# Side-chain swaps in a minibinder against a RelE/ParE family toxin

The target was a type II toxin-antitoxin system RelE/ParE family toxin from Haliscomenobacteraceae, possibly a single domain of it: MPTRHILITPAAQAGLTQARDYLNERRDGLGDEFINDFLDVVNPLLSFPDLYPPVRGKIRRGIVNRFRYIFTYIVQDDAIVIARVIHGRTNTEYY

The starting design was an 84-residue minibinder: MKKVTVKIRDAKTKKFIDTIVREAKSVMDLAASSDFLKELAKKIKKSKLSKNGIYKLTFFIEGEKETKNAYFIEHKGGPFIILE

Backbone model:
Amino acid sequence: MPTRHILITPAAQAGLTQARDYLNERRDGLGDEFINDFLDVVNPLLSFPDLYPPVRGKIRRGIVNRFRYIFTYIVQDDAIVIARVIHGRTNTEYY
Amino acid sequence: MKKVTVKIRDAKTKKFIDTIVREAKSVMDLAASSDFLKELAKKIKKSKLSKNGIYKLTFFIEGEKETKNAYFIEHKGGPFIILE
Repeated sequence: MPTRHILITPAAQAGLTQARDYLNERRDGLGDEFINDFLDVVNPLLSFPDLYPPVRGKIRRGIVNRFRYIFTYIVQDDAIVIARVIHGRTNTEYY
Repeated sequence: MKKVTVKIRDAKTKKFIDTIVREAKSVMDLAASSDFLKELAKKIKKSKLSKNGIYKLTFFIEGEKETKNAYFIEHKGGPFIILE
């Protein structure tokens, strides 16, 4: 059993849901493919939490390349805390 | 620090599994703790439920009326705790 886990915050969960629903409306099953890609991208962080360098303070940023989504995360002791999931077309974390 | 009581249920059947009581600054800090994760996994294992299942966590925080909720998901890409 790994000593680390992935903690998805309410904001990140909302972002994942919005992305999944948007993509499923464009094509059946596309949002599910996005969720699977997201899980595949975050899984290595359990072993390599510092895989991506910090972008601001403790905040790090990863990419779900196929779908052009980004996620932000922090490493809090033994958890990978996913803070935001947003579409990468914007140059800001917020609109 | 606040006393946080966490009730664990099978997400599908709604059957009660066990309770964890910890002191924590917040639900976020508790959910990020490896000690909490270990106790969670241990209590689920003792219940002899499926190892790779989905569980509902309800957090009762001392001095607060509202509860907070999460899912604990045992998955080969995880484990995951998803806060609502």

The site centred on the target's His5–Ile8 strand, flanked by Pro10 and Gln13, a helical face carrying Leu39, Asp40 and Asn43, and a loop bearing Gln76 and Asp78. The binder's C-terminal strand paired with the target strand, and its first two helices lay alongside. All structures and binding effects described here were predicted computationally, and none was measured. Each variant was built on and compared with the baseline, the best design up to that point.

## The paired strand and first helix

The I82R variant's predicted affinity was apparently far lower than the baseline's. The binder's Ile82 had packed against target Ile8 and Gln13, whereas arginine left the binder without a reliable pose. A long, charged side chain probably suited the nonpolar surface of Ile8 poorly.

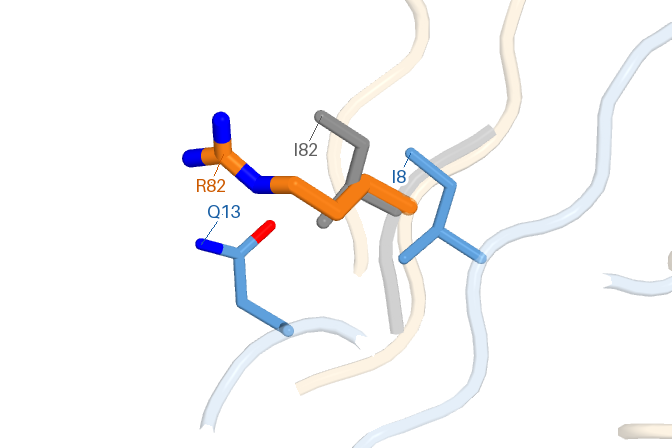
I82R beside target Ile8 and Gln13, with the old side chain in gray, the new one in orange and target residues in blue. Throughout, dashed lines are the polar contacts of just the one model drawn; some don't hold up in repeat predictions, and the text doesn't count them.

With A31E, modelled binding dropped sharply. Ala31, in the binder's first helix, had rested on target Leu7 and made a backbone hydrogen bond to His5. The glutamate variant could not be docked confidently, possibly because burying a carboxylate against leucine is costly.

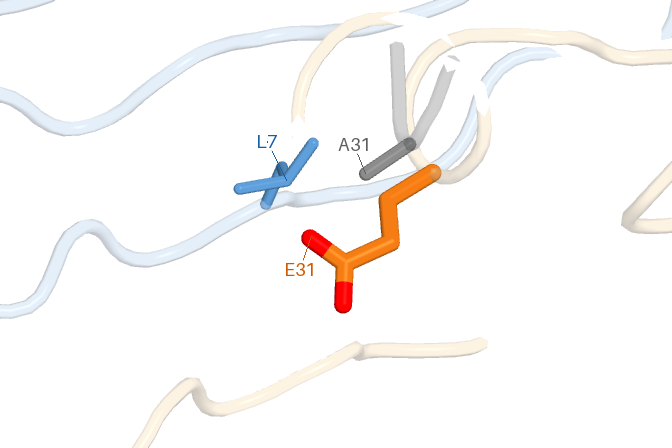
A31E next to target Leu7.

The variant combining A31L, K76R and L83V was predicted to be a much worse binder than the baseline. Leu31 kept alanine's contacts, while Arg76 lost lysine's marginal contact with target Asn43. Val83, in the paired strand, retained the backbone bond to target Ile8 and the packing on Pro10 but no longer reached Leu7. The binder's Met28 also shifted from target Thr9 to Leu7, and its Gly77 lost a backbone hydrogen bond to Asn43. Thinner packing at position 83 may have contributed, but no swap was isolated.

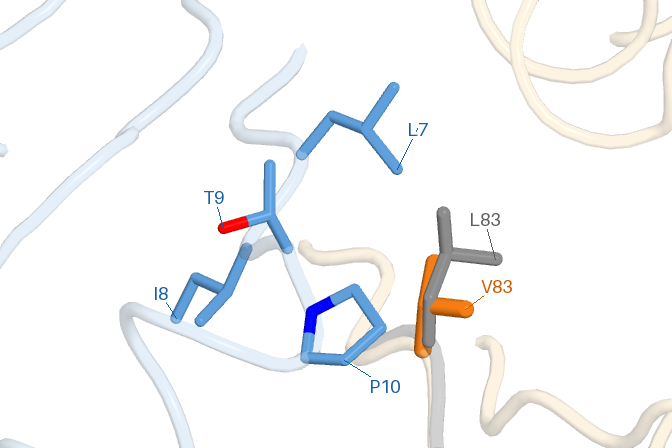
L83V with target Leu7, Ile8, Thr9 and Pro10.

For the E84Y variant, computed affinity fell relative to the baseline. The binder's terminal Glu84 had only grazed target Pro10, and tyrosine found no stable contact. The ring thus added no lasting packing, while the bond from binder Gly77 to target Asn43 disappeared.

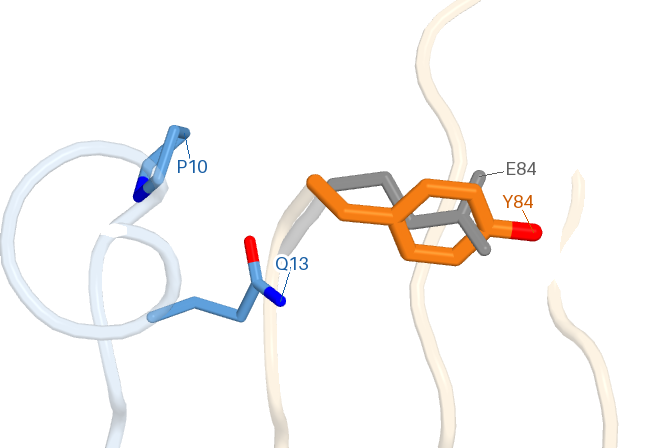
E84Y near target Pro10 and Gln13.

As far as predicted binding went, the combination of A32R, F80Y and E84M was detrimental. Arg32 gave up alanine's packing on target Gln76. Tyr80 kept phenylalanine's contacts with target Ile6 and Leu39 and added a hydrogen bond to Asn43. Met84 reached target Leu16, Thr17 and Arg20, with a backbone bond to Thr17. Elsewhere, binder Asp29, Gly77 and Pro79 lost their respective contacts with target Gln76, Asn43 and Pro2. The new contacts evidently did not compensate, although the decline could not be assigned to one swap.

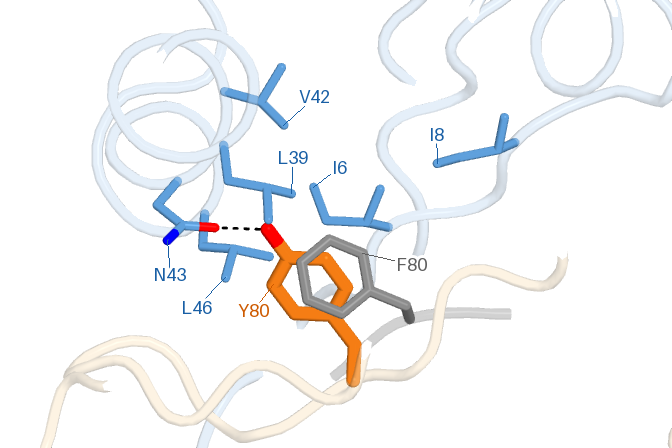
F80Y among target Ile6, Leu39, Val42 and Asn43.

The A32S variant's modelled affinity appeared far lower than the baseline's. Where Ala32 had packed on target Gln76, serine merely brushed several residues, including Leu7, Ala79 and Val81. Binder Phe80 gained target Ile8, but Asp29, Gly77 and Pro79 lost the same contacts as in the preceding variant. Together with Arg32, this suggested that polar side chains fitted poorly in these partly nonpolar surroundings.

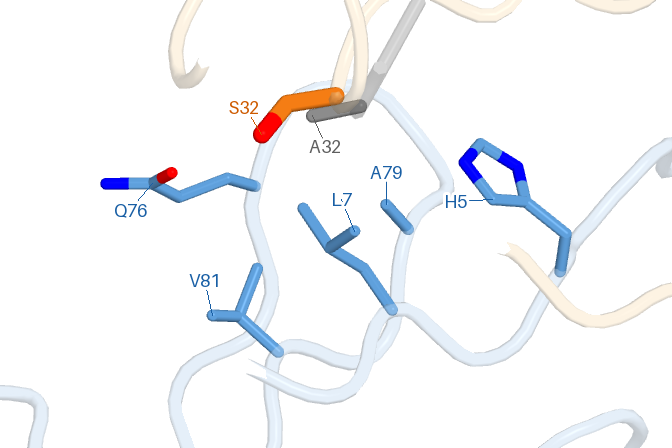
A32S with target His5, Leu7, Gln76, Ala79 and Val81.

## The loop facing the target helix

Given G77R, predicted binding stayed roughly level, and the baseline was retained. Arginine preserved Gly77's backbone bond to target Asn43, packed on Leu39, Asp40 and Asn43, and formed a salt bridge with Asp40, while binder Pro79 lost target Pro2. The cost of ordering and desolvating a flexible, charged side chain may have offset the added contacts.

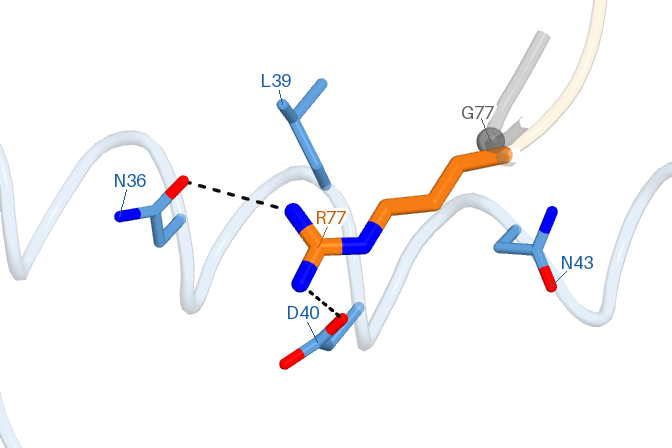
G77R facing target Asn36, Leu39, Asp40 and Asn43.

The G77T variant was computed to bind the target less well than the baseline. Threonine packed on target Asn43 but lost the backbone hydrogen bond that both glycine and arginine had made. Its branching close to the backbone may have disfavored the loop shape needed for that bond.

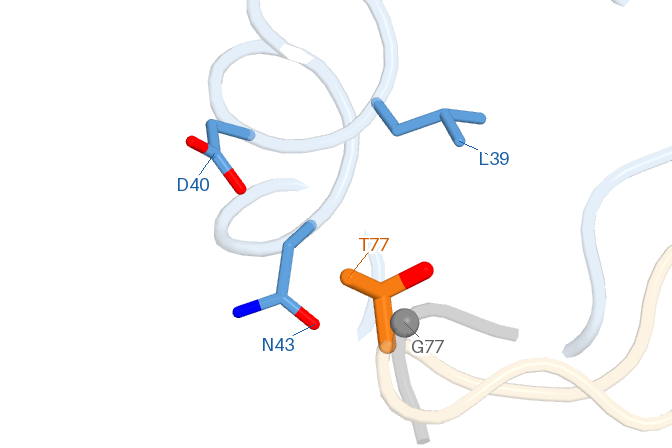
G77T facing target Leu39, Asp40 and Asn43.

## The second helix, strand end and outlying loops

For the variant carrying S33E, L37E and L83I, predicted affinity fell steeply. Binder Ser33 had lightly touched target His5, Leu37 had packed on it from the second helix, and Leu83 had covered Leu7 and Pro10. No dependable pose remained. Two new charges near His5, the loss of a nonpolar contact and altered branching at position 83 were all possible causes.

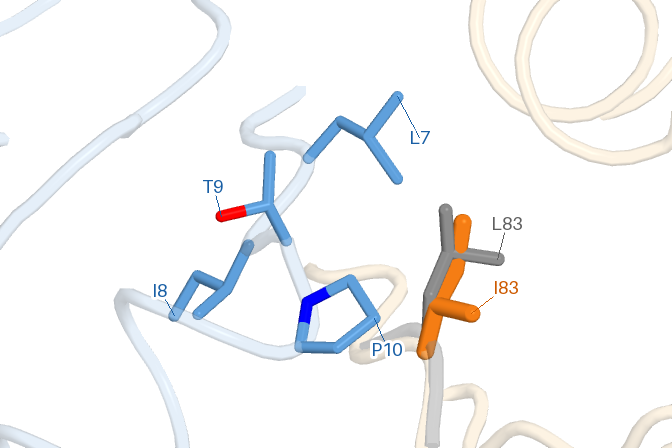
L83I with target Leu7, Ile8, Thr9 and Pro10.

In terms of modelled binding, E84Q was strongly detrimental. Replacing the binder's terminal carboxylate side chain with an amide left no credible pose, a result that Glu84's faint contact with target Pro10 did not explain.

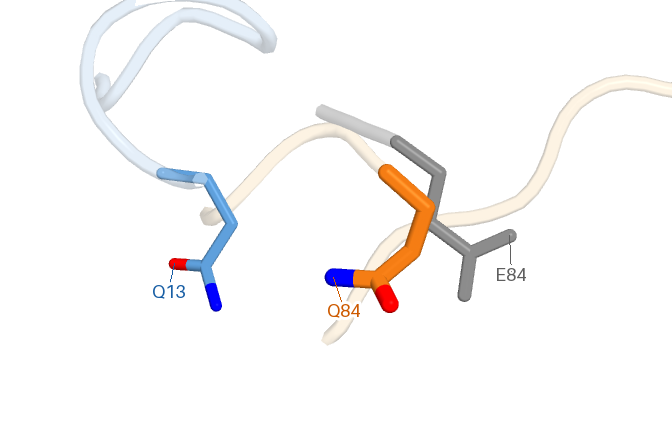
E84Q near target Gln13.

The K48G variant's predicted affinity was seemingly far higher than the baseline's, and it became the new baseline. Neither lysine nor glycine at this binder loop position made steady contact with the target, yet the interface rearranged. Binder His75 now packed on target Leu39, hydrogen-bonded to Asp40 and made a backbone bond to Asn43. Gly77 released Asn43, and binder Asp29 and Ala32 released target Gln76. Glycine allows backbone angles that other residues resist, so it may have let the binder settle more favorably against the target helix.

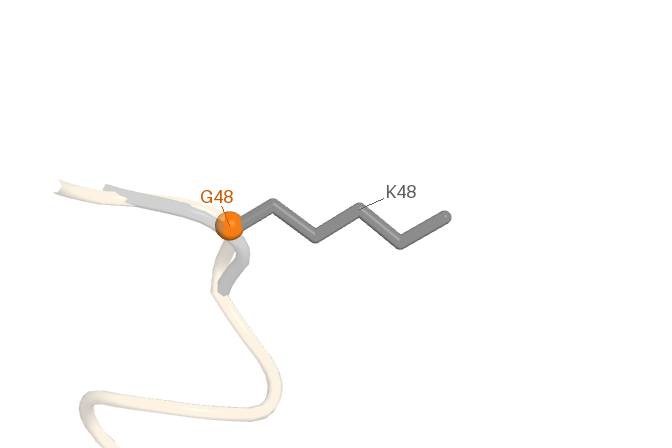
K48G, with the old binder laid onto the new pose and no target residue close enough to be drawn.

With L83A added to this baseline, computed binding dropped sharply. The binder's Leu83 had packed on target Leu7 and Pro10 while its backbone bonded to Ile8. Alanine gave no reliable pose, presumably because a methyl group could not cover the same nonpolar surface.

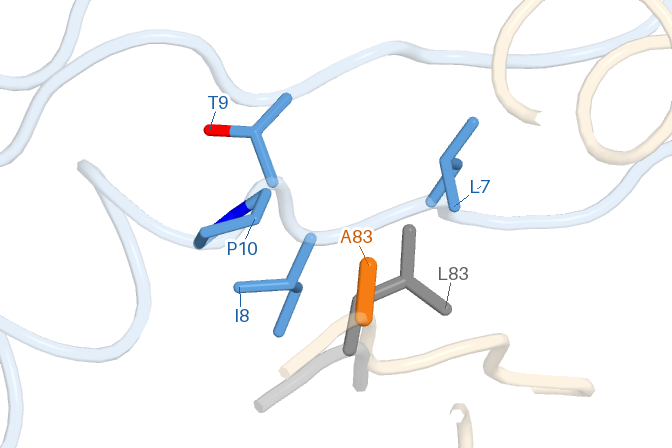
L83A with target Leu7, Ile8, Thr9 and Pro10.

The L83P variant was predicted to be a far worse binder than the baseline. It too could not be placed with confidence. Proline lacks both leucine's reach and a backbone NH, so it probably compromised the packing on target Leu7 and the strand pairing at Ile8.

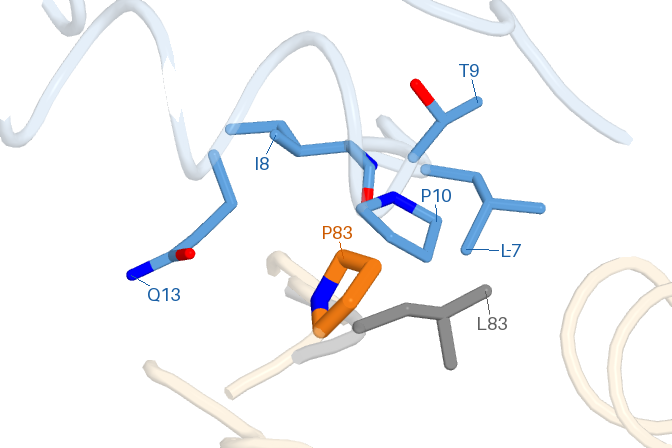
L83P, with the variant laid onto the earlier design's pose beside target Leu7, Ile8, Pro10 and Gln13.

For the variant with S33T, T67P and E74M, modelled affinity rose, and all three swaps were carried into the baseline. Like serine, binder Thr33 only skimmed target His5 and Asp78. Positions 67, in a loop, and 74, in a strand, made no steady target contact before or after. The contacts did not explain the gain. A stiffer loop or better internal packing was plausible, but no swap could be credited alone.

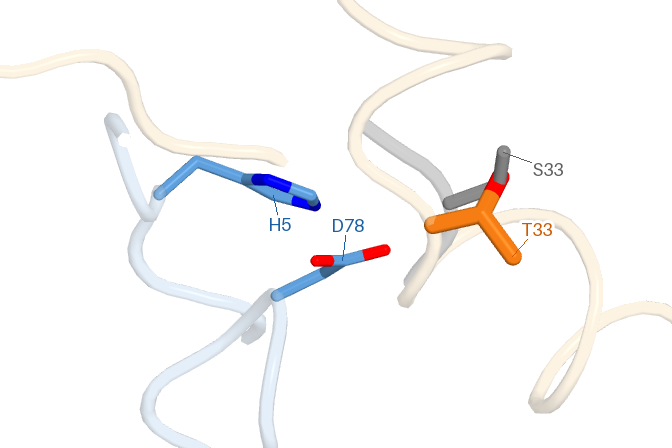
S33T near target His5 and Asp78.

For predicted binding, L83Y was highly detrimental. In the current baseline, binder Leu83 packed on target Leu7, Thr9 and Pro10, whereas tyrosine yielded no trustworthy pose. With alanine also disfavored, the position seemed to require a particular shape rather than simply more bulk.

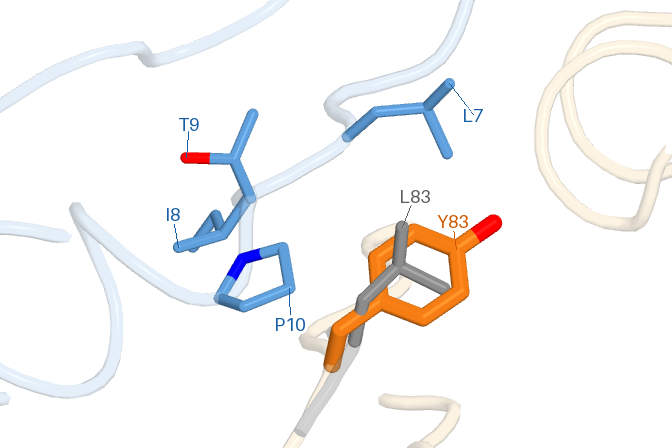
L83Y with target Leu7, Ile8, Thr9 and Pro10.

The L83K variant's computed affinity appeared far lower than the baseline's. Lysine likewise left no convincing pose. It offered length but replaced leucine's branched, nonpolar tip with a charge, probably a poor match for target Leu7 and Pro10.

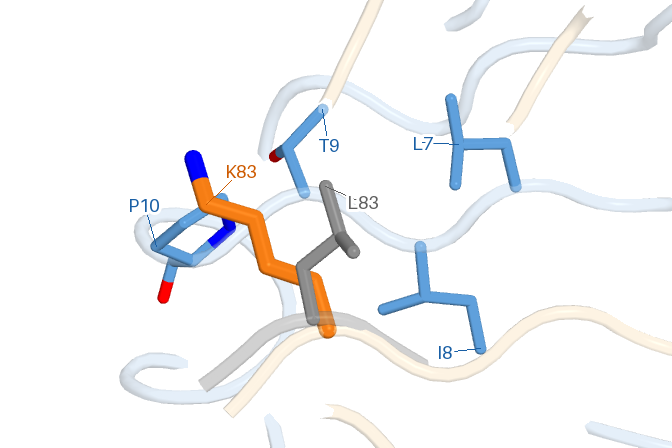
L83K, with the variant laid onto the earlier design's pose beside target Leu7, Ile8, Thr9 and Pro10.

Given S34P, predicted binding dropped steeply. Ser34, in the binder's second helix, had packed on target Asp78 and hydrogen-bonded to it through both backbone and side chain. Proline kept only the packing. Having neither an NH nor a hydroxyl, it could not donate to the carboxylate, which likely accounted for the loss.

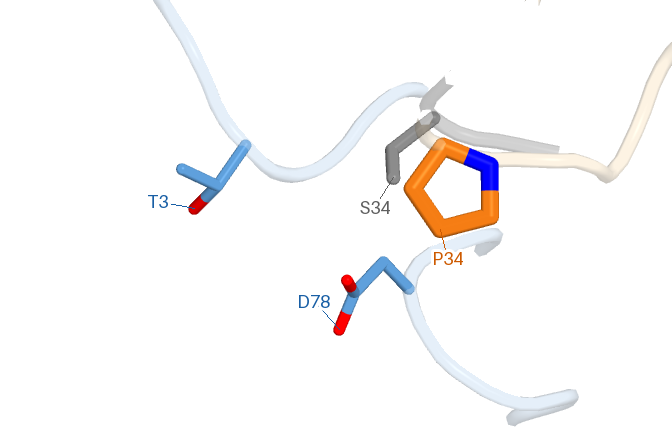
S34P beside target Thr3 and Asp78.

## What the target wanted from a binder

The best design carried K48G, S33T, T67P and E74M, had a confidently modelled interface and was predicted to bind far better than the start: MKKVTVKIRDAKTKKFIDTIVREAKSVMDLAATSDFLKELAKKIKKSGLSKNGIYKLTFFIEGEKEPKNAYFIMHKGGPFIILE

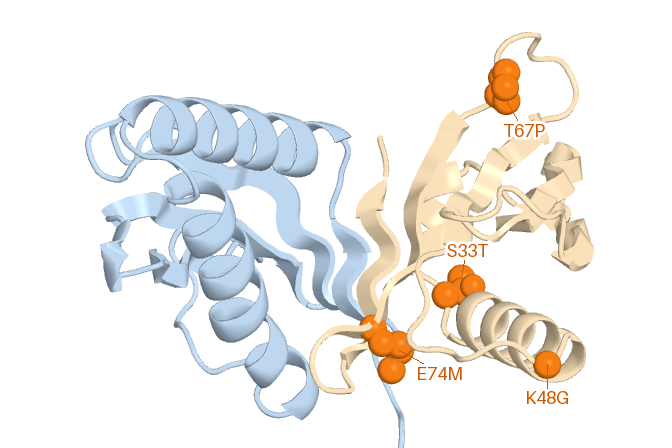
The final complex, with the target in pale blue, the binder in pale orange and side chains that differ from the start as orange spheres.

The predictions favored a nonpolar binder strand, Pro79 to Leu83, paired through its backbone with target Ile6 and Ile8. Phe80 covered target Ile6, Ile8, Leu39 and Val42, Ile81 lay on His5 and Leu7, and Ile82 met Ile8 and Gln13. Leucine was preferred at position 83, where alanine, proline, tyrosine and lysine each brought a large predicted loss.

On one flank, the models favored nonpolar residues at binder positions 31 and 32 and a hydrogen-bond donor at position 34 for target Asp78, with Met28 and Leu37 packing on Thr9 and His5. On the other, binder His75 and Lys76 offered backbone bonds to target Asn43, along with a hydrogen bond and a salt bridge, respectively, to Asp40.

The predictions argued against charges facing target Leu7 or Ile8, proline where the backbone donated a hydrogen bond, threonine at binder position 77, and the replacements tried for Glu84. Extra contacts alone did not ensure better predicted binding. The favored changes, glycine at position 48 above all, lay at or beyond the edge of the interface and left its nonpolar core in place.